The target is a DUF2087 domain-containing protein from Eubacteriales, with the sequence: MDLKSELRNYLDDEGRLKLYPSKKKYKILSLMFFASKFEKGVSYTEKEVNEILDKAHTFNDRCLIRRELFNKGFLGRLDDCSKYWLEEKQPELNDFKLD

The starting binder is a nanobody, numbered sequentially along its chain: QVQLVETGGGLVQAGGSLRLSCAASGRSLSRLNMAWFRQAPGTEREFVALIFRSGRAYYADSVKGRFVISRDNDKNMAYLQMNSLKSEDTAIYYCGAIKIIPASELGKPSAIEYWGQGTQVTVSS

Co-folded model of the target and the binder:
């Protein structure tokens, strides 16, 4: 899947997401884009997750993106949020009910 | 339990090439990050290269452009292609593996869970 092509209207010239889309299809594609910035087999602190997200978007809402990545199954975390990881089985667009 | 065995070390003239192999057993390589470290006498183990489970590679600055790490999950093997060898590359080379690396520990020997026994590489002038 070519995320840059699908998200072209949401990315700036430097390849950062300019806004979090309102339509569910594009929300999921955006989360796939953010998830692609993480490596399987690596664990991250919340600060390290935030730093990665800050470099990938321009609308200053790392907390929303991080919560969405967790809630939609892209990232796992400990209950105290001290450690995050990329889930082994990544959600696909077809896993979601698109409206 | 993972067992790692390095092969392919030896004596090579400066400017030459060697390919190191790391055979893993006891667990599938597809679930492991794999790394190469090296140690010259009187020094600490020095990071050389890491290949993530995804296949993306990460190199020490001293070997960038000369060394290539790779993996073959079907054969349960990791490799280090060493080109344009220098006398400074003389060391015992160790294969290492870890399931999950803390991001702050990338390139540190303390991050590695399983070590091979090492293979000697000697680069002569």
């Amino acid at each position: 899947m070519d995320l840059k092509s699908e998200l072209r209207n949401y990315l700036d010239d430097e390849g950062r997401l300019k806004l979090y889309p309102s339509k569910k299809k594009y929300k999921i594609l955006s989360l796939m884009f953010f998830a692609s910035k993480f490596e399987k087999g690596v664990s991250y602190t919340e600060k390290e997750v935030n730093e990665i997200l800050d470099k990938a978007h321009t609308f200053n809402d790392r907390c929303l993106i991080r919560r969405e990545l967790f809630n939609k199954g892209f990232l796992g975390r400990l209950d105290d949020c001290s450690k995050y990881w990329l889930e082994e089985k990544q959600p696909e667009l077809n896993d979601f009910k698109l409206d | 339990q993972v067992q790692l065995v390095e092969t392919g070390g030896g004596l090579v003239q400066a400017g030459g090439s060697l390919r190191l192999s790391c055979a893993a057993s006891g667990r599938s390589l597809s679930r492991l990050n794999m790394a190469w470290f090296r140690q010259a006498p009187g020094t600490e183990r020095e990071f050389v290269a890491l290949i993530f489970r995804s296949g993306r590679a990460y190199y020490a600055d001293s070997v960038k452009g000369r060394f290539v790490i790779s993996r073959d999950n079907d054969k349960n093997m990791a490799y280090l292609q060493m080109n344009s060898l220098k006398s400074e590359d003389t060391a015992i080379y160790y294969c290492g593996a870890i399931k999950i690396i803390p991001a702050s520990e990338l390139g540190k020997p303390s991050a590695i869970e399983y070590w091979g026994q090492g293979t000697q590489v000697t680069v002569s002038s």

All structures and binding outcomes described here are computed predictions, not measurements.

The first variant combines F52L and R56D in the binder's CDR2 loop and is expected to be a much weaker binder than the starting design. Leu52 still rests against target Glu39 and Val42, as Phe52 does. Binder Arg56, however, forms a salt bridge with Glu39, and Asp56 replaces that pairing with two neighboring negative charges. Repulsion is the likeliest explanation, although the smaller side chain at position 52 may also contribute. The starting sequence remains the working design, the one on which each new variant is built and against which it is judged.

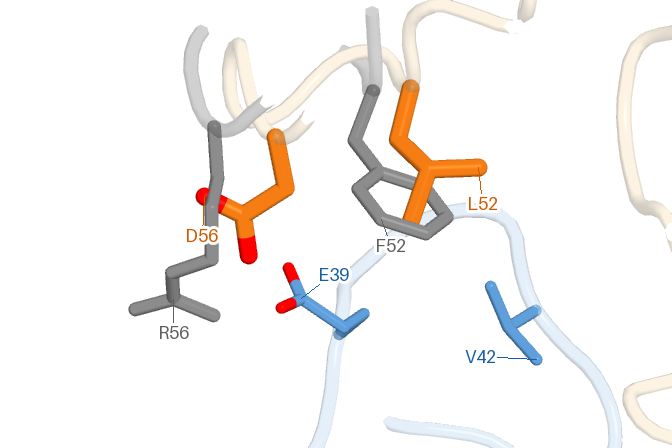
F52L and R56D beside target Glu39 and Val42, with old side chains in gray, new ones in orange and target residues in blue. Dashes in these pictures mark polar contacts in a single prediction; the text follows the consensus of the predictions, so the two can differ.

In CDR3, the pair I100L and P102S is computed to be strongly unfavorable. Binder Ile100 lies against target Gly41 and Ser43, while Pro102 only grazes Val42 and Ser43. The variant cannot be placed reliably on the target, so its contacts are unknown. The mutations flank binder Ile101, which makes backbone hydrogen bonds to the backbone of Gly41 and Ser43, and losing both a β-branched residue and a rigid proline may loosen this segment.

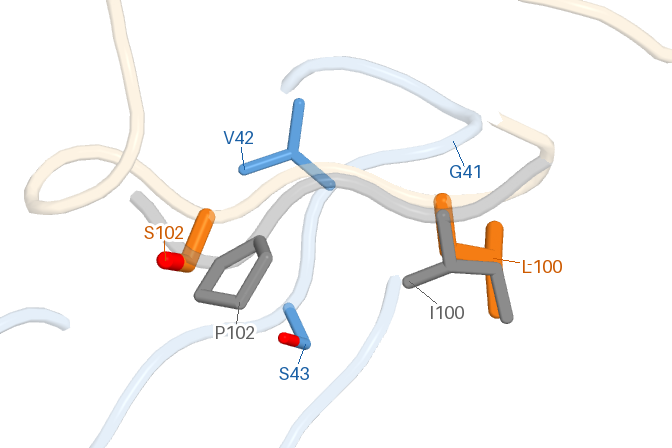
I100L and P102S, overlaid on the working design's pose, with target Gly41, Val42 and Ser43.

The CDR2 mutation R53H is expected to reduce affinity. Binder Arg53 contacts target Gly41 and forms a salt bridge with Glu88. His53 stays engaged, leaning on Lys40 and hydrogen bonding to Glu88 and the Gly41 backbone. Histidine is shorter and mostly uncharged, however, and its hydrogen bonds apparently do not make up for the lost charge pair.

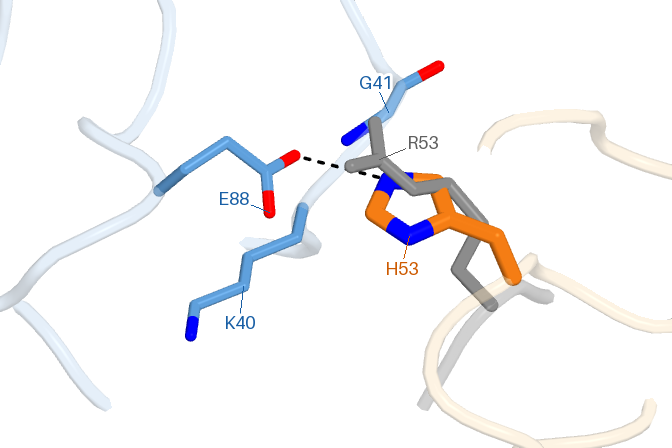
R53H with target Lys40, Gly41 and Glu88.

Combining F52L with A103P is expected to reduce affinity sharply. In the working design, Phe52 covers target Glu39 and Val42, while Ala103 touches Tyr44 and shares a backbone hydrogen bond with Ser43. No dependable bound arrangement emerges for the variant. Proline has no amide hydrogen and restricts the backbone, so it could disrupt the pairing with Ser43, but its effect cannot be separated from that of F52L.

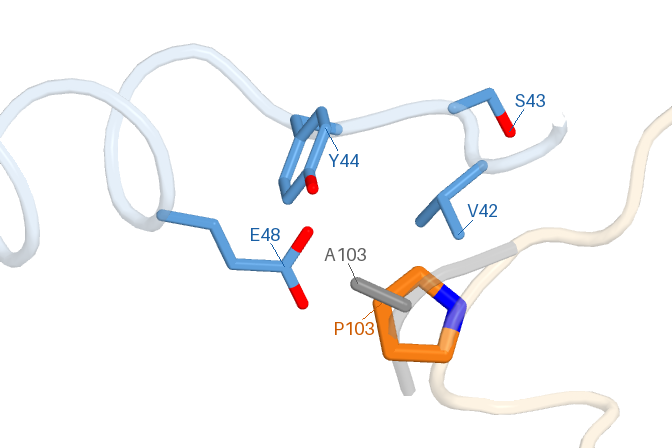
A103P with target Val42, Ser43, Tyr44 and Glu48.

A variant carrying S54F and R56H is computed to be highly unfavorable. Both original binder residues engage target Glu39, Ser54 through a hydrogen bond and Arg56 through its salt bridge. Phenylalanine has no hydroxyl and histidine carries little charge, so the carboxylate probably loses much of its polar support. The modelled complex is too uncertain to confirm this.

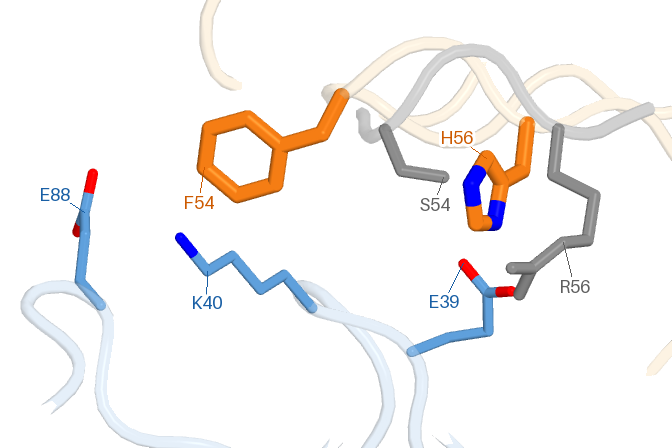
S54F and R56H near target Glu39, Lys40 and Glu88.

With F52T, R53S, I101V and P102L together, the nanobody is expected to be a far weaker binder. These mutations remove the aromatic ring over target Val42 and the arginine paired with Glu88, and they alter the CDR3 segment that runs along Gly41 and Ser43. The variant has no well-defined position on the target, and the loss cannot be assigned to any one mutation.

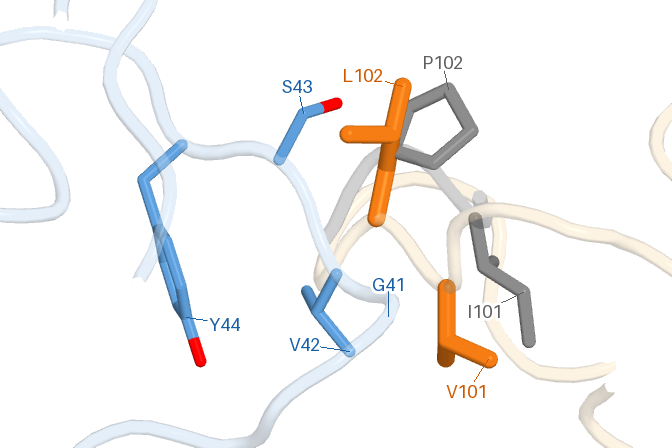
I101V and P102L, superimposed on the working design's pose, with target Gly41, Val42, Ser43 and Tyr44.

R31K, in CDR1, is expected to leave affinity essentially unchanged. Neither arginine nor lysine holds a steady contact with the target here, and the exchange preserves the positive charge. The mutation is not carried forward.

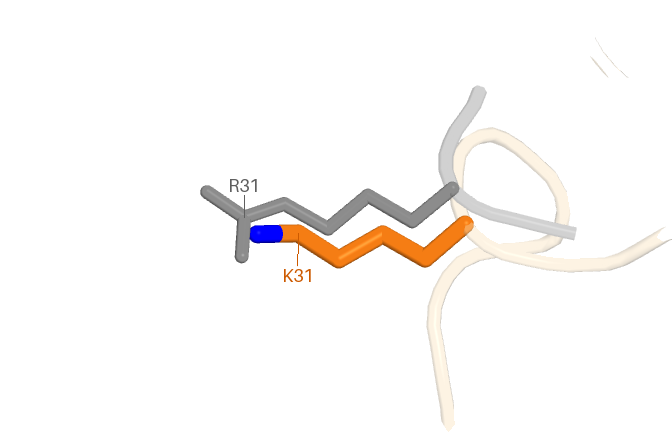
R31K, with no target residue close enough to be drawn.

The single mutation S54H is computed to be very unfavorable. Binder Ser54 hydrogen bonds to target Glu39, whereas His54 lies against Lys40 and bonds to Glu88 instead. Since this is the only change, it suggests that a small hydroxyl directed at Glu39 is worth more than the contacts a larger ring can find nearby.

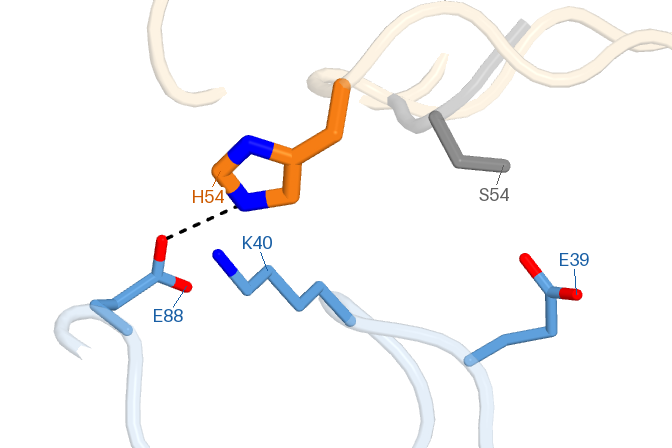
S54H among target Glu39, Lys40 and Glu88.

K99E, near the beginning of CDR3, is computed to be about neutral. Binder Lys99 and Glu99 each only brush target Gly41, which may be why even a reversal of charge is tolerated. The working design stays as it is.

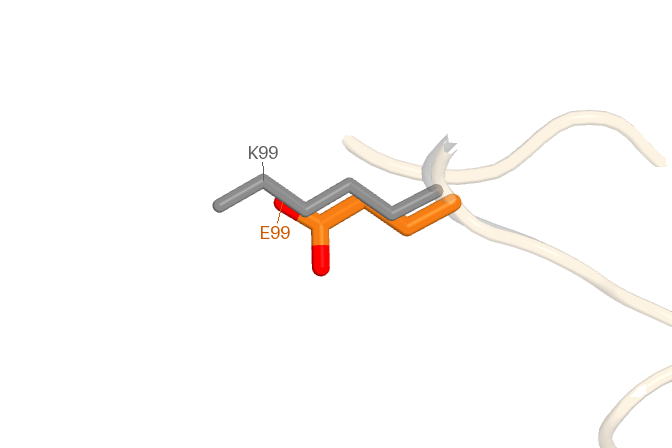
K99E, with no target residue within drawing range.

Further along CDR3, S104K is expected to reduce affinity. Binder Ser104 makes only marginal contact with target Glu48, and so does Lys104, which forms no salt bridge despite its complementary charge. The contacts do not explain the loss.

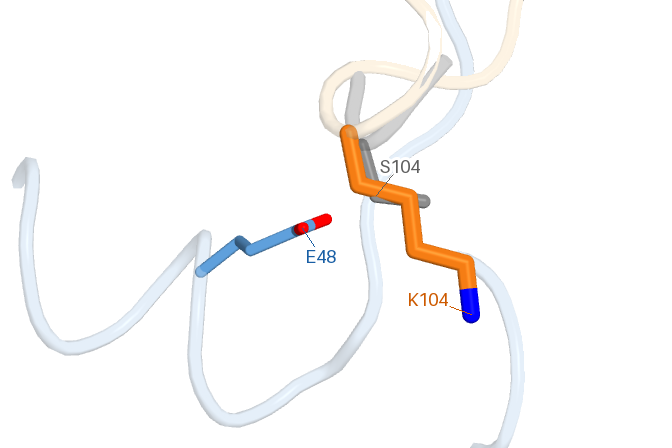
S104K and target Glu48.

The variant pairing R31K with I100M is expected to be a stronger binder, and it becomes the working design. Binder Met100 keeps the contacts of isoleucine with target Gly41 and Ser43 and adds Val42, plausibly because its longer, flexible side chain can follow the surface. Lys31 comes just within reach of target Glu88, while binder Arg53 loses its contact with Gly41. The neutral result for R31K alone points toward methionine, although the two mutations may act together.

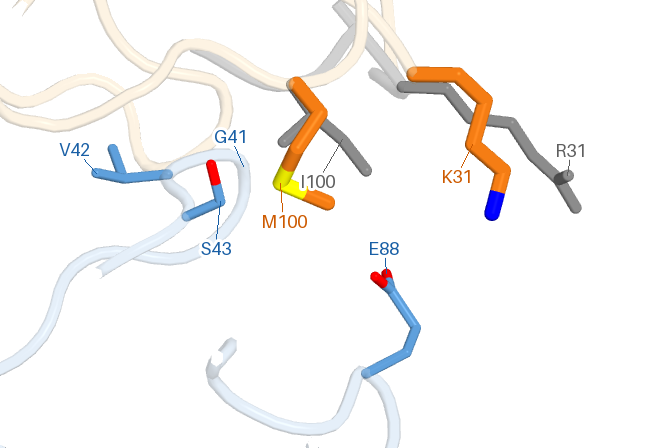
I100M and R31K with target Gly41, Val42, Ser43 and Glu88.

On this background, the CDR1 mutation N33I is expected to enhance affinity and is carried forward. Binder Asn33 hydrogen bonds to the backbone of target Gly41, and Ile33 exchanges that bond for nonpolar contact with the same residue. Glycine has no side chain, so it may offer an open surface for isoleucine to cover. Elsewhere, binder Arg56 gains a hydrogen bond to the backbone of target Ser36, Arg53 settles against target Lys40 despite their like charges, and Met100 loses its contact with Ser43. The benefit may reflect this whole adjustment.

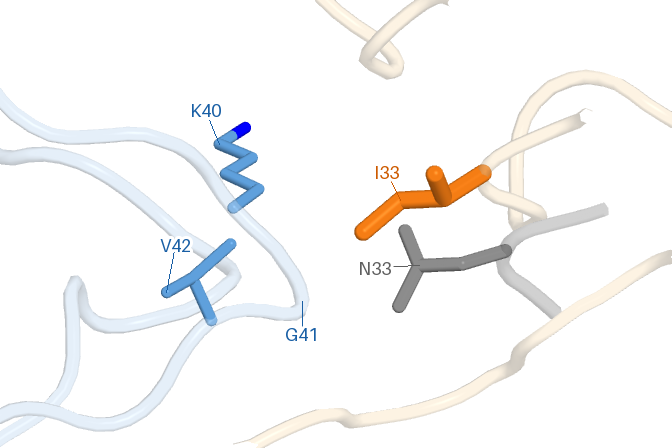
N33I beside target Lys40, Gly41 and Val42.

Introduced into the updated working design, K99E is expected to have little effect on affinity. Either side chain again only skims target Gly41, and the mutation is not retained.

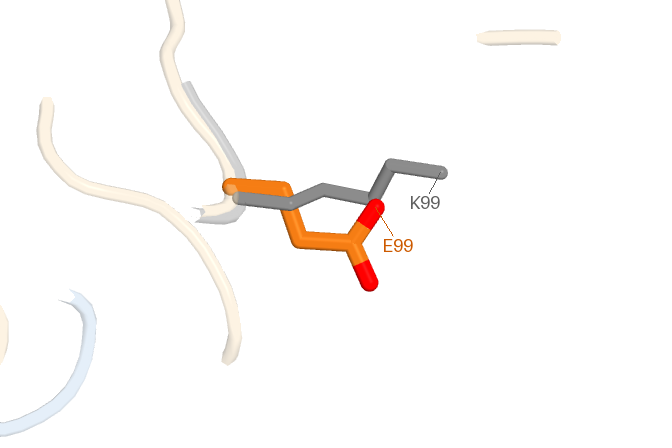
K99E in the updated binder, with no target residue near enough to show.

The combination of I33V, F52N, R56D and S104I is computed to be strongly unfavorable. It shortens the side chain over target Gly41, replaces the ring on Glu39 and Val42 with a polar group, and puts a nonpolar residue near Glu48. It also substitutes an acid for binder Arg56, the partner of both Glu39 and the Ser36 backbone. That charge reversal is a reasonable suspect, but with four mutations and no trustworthy model of the complex, the cause stays open.

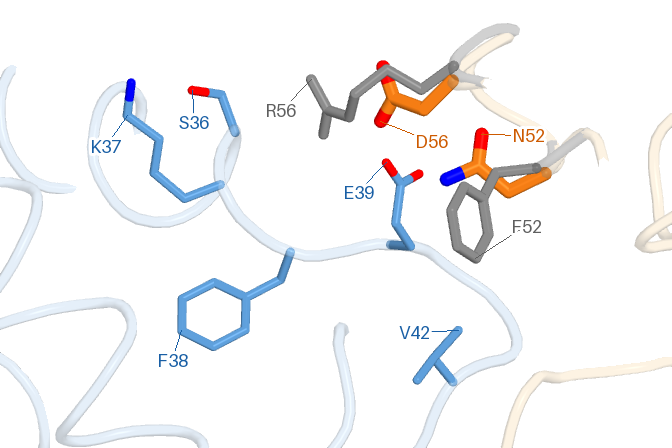
R56D and F52N, overlaid on the working design's pose, with target Ser36, Lys37, Phe38, Glu39 and Val42.

M100V together with S104N is expected to reduce affinity greatly. Binder Met100 lies across target Gly41 and Val42, whereas Ser104 hardly reaches Glu48. The variant's placement is unresolved. Valine may be too short to cover the surface that methionine does, though a contribution from Asn104 cannot be excluded.

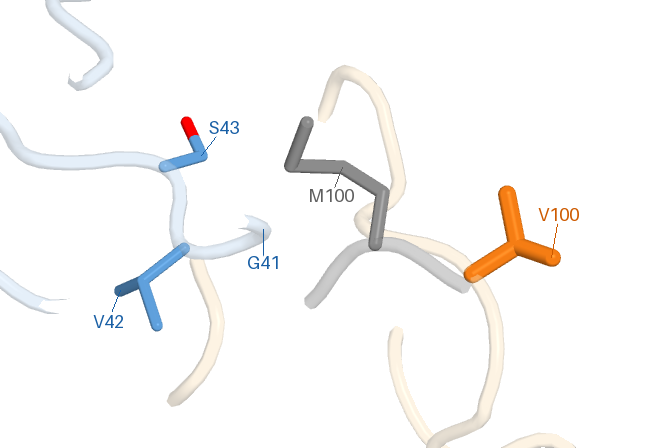
M100V with target Gly41, Val42 and Ser43.

The variant with I33V and S54Y is expected to be a much weaker binder. Val33 retains only a slight contact with target Gly41, and Tyr54 gives up the hydrogen bond to Glu39 to lie against Lys40 and bond to Glu88. Binder Lys31 loses the salt bridge it makes with Glu88 in the working design, and Arg53 leaves Lys40, while Met100 gains contacts with target Ser43 and Trp85. Tyrosine repeats the pattern seen with histidine, supporting the inference that position 54 needs a small partner for Glu39, although I33V may add to the loss.

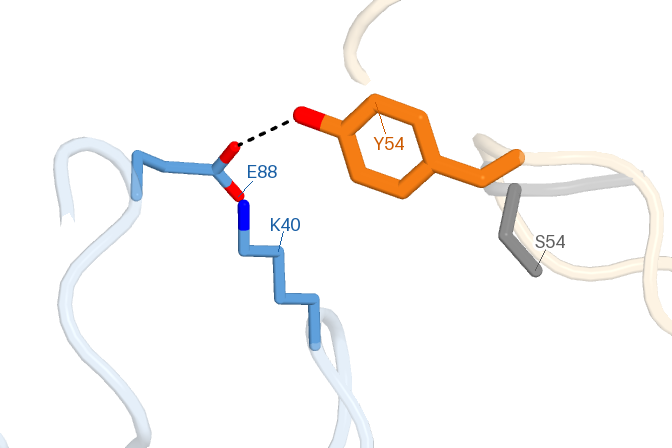
S54Y with target Lys40 and Glu88, the earlier binder superimposed on the new pose.

Taken together, M34V, K99E, A103L and I112Y are computed to be favorable, and all four enter the working design. Binder Leu103 preserves the backbone hydrogen bond with target Ser43 and extends its side-chain contacts from Tyr44 alone to Val42, Tyr44 and Glu48. Met100 also regains contact with Ser43. Binder positions 34 and 112 make no steady target contact before or after, and position 99 remains at the fringe of Gly41. Fuller packing by leucine is the most apparent explanation, but no variant tests it alone.

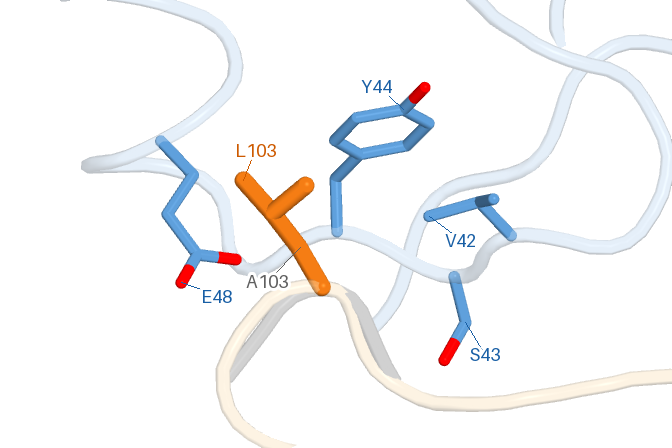
A103L against target Val42, Ser43, Tyr44 and Glu48.

Changing CDR3 with M100S, P102Y, L103A and S104D is expected to reduce affinity substantially. Binder Ser100 keeps only a faint contact with target Gly41, where methionine spans Gly41 to Ser43. Ala103 retains the backbone bond and Tyr44 but loses Val42 and Glu48, and Asp104 brings a negative charge close to Glu48. Tyr102 does rest on Ser43, yet the binder shifts on the target and Lys31 loses its salt bridge with Glu88. Reduced packing and repulsion probably both contribute, and the variant is set aside.

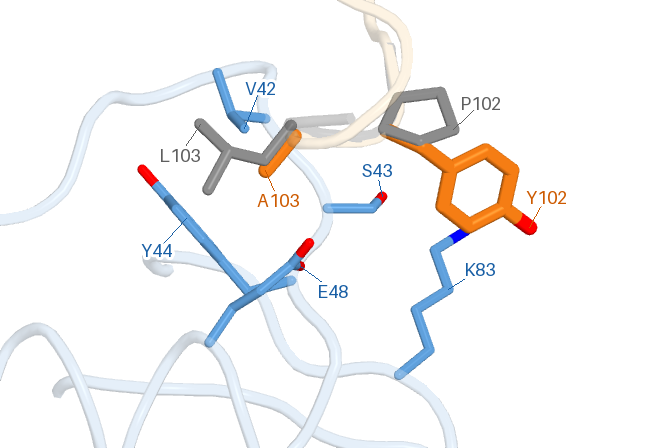
L103A and P102Y with target Val42, Ser43, Tyr44, Glu48 and Lys83.

The best design overall carries R31K, N33I, M34V, K99E, I100M, A103L and I112Y. It is expected to be a far stronger binder than the starting nanobody, and its interface is predicted with confidence.

Its sequence is: QVQLVETGGGLVQAGGSLRLSCAASGRSLSKLIVAWFRQAPGTEREFVALIFRSGRAYYADSVKGRFVISRDNDKNMAYLQMNSLKSEDTAIYYCGAIEMIPLSELGKPSAYEYWGQGTQVTVSS

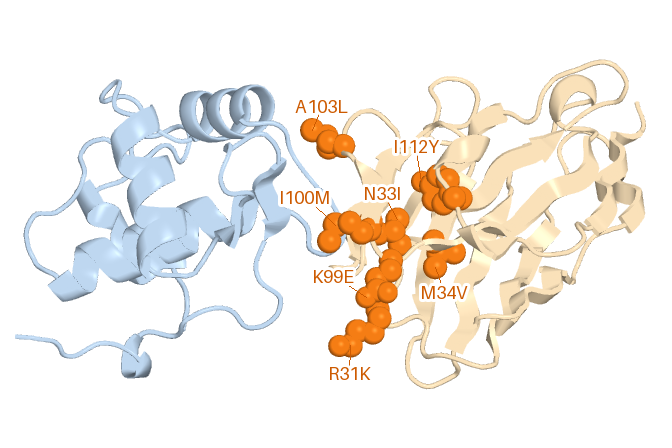
The final complex, with the target in pale blue, the binder in pale orange and side chains that differ from the start as orange spheres.

For this target, the predictions favor a binder that pairs its backbone with the stretch from target Gly41 to Ser43 and covers it with nonpolar side chains. Binder Ile101 and Leu103 supply the backbone hydrogen bonds. Around them, the favored arrangement has isoleucine at position 33 on Gly41, phenylalanine at 52 on Glu39 and Val42, a long, flexible methionine at 100 along the stretch, and leucine at 103 reaching Val42, Tyr44 and Glu48. The preferences at 52, 100 and 103 rest on combined mutations and are less certain.

The predictions also favor polar partners for two target acids: a small hydroxyl at binder position 54 and arginine at 56 for Glu39, and arginine at 53, accompanied by lysine at 31, for Glu88. Position 99 accepts either charge. The computed outcomes argue against bulky rings at 54, histidine at 53 and lysine at 104. On the evidence of combined mutations, they also discourage acids beside target Glu39 or Glu48, short side chains at 100, and changes that could disturb the CDR3 backbone pairing, such as removing Pro102 or placing proline at 103.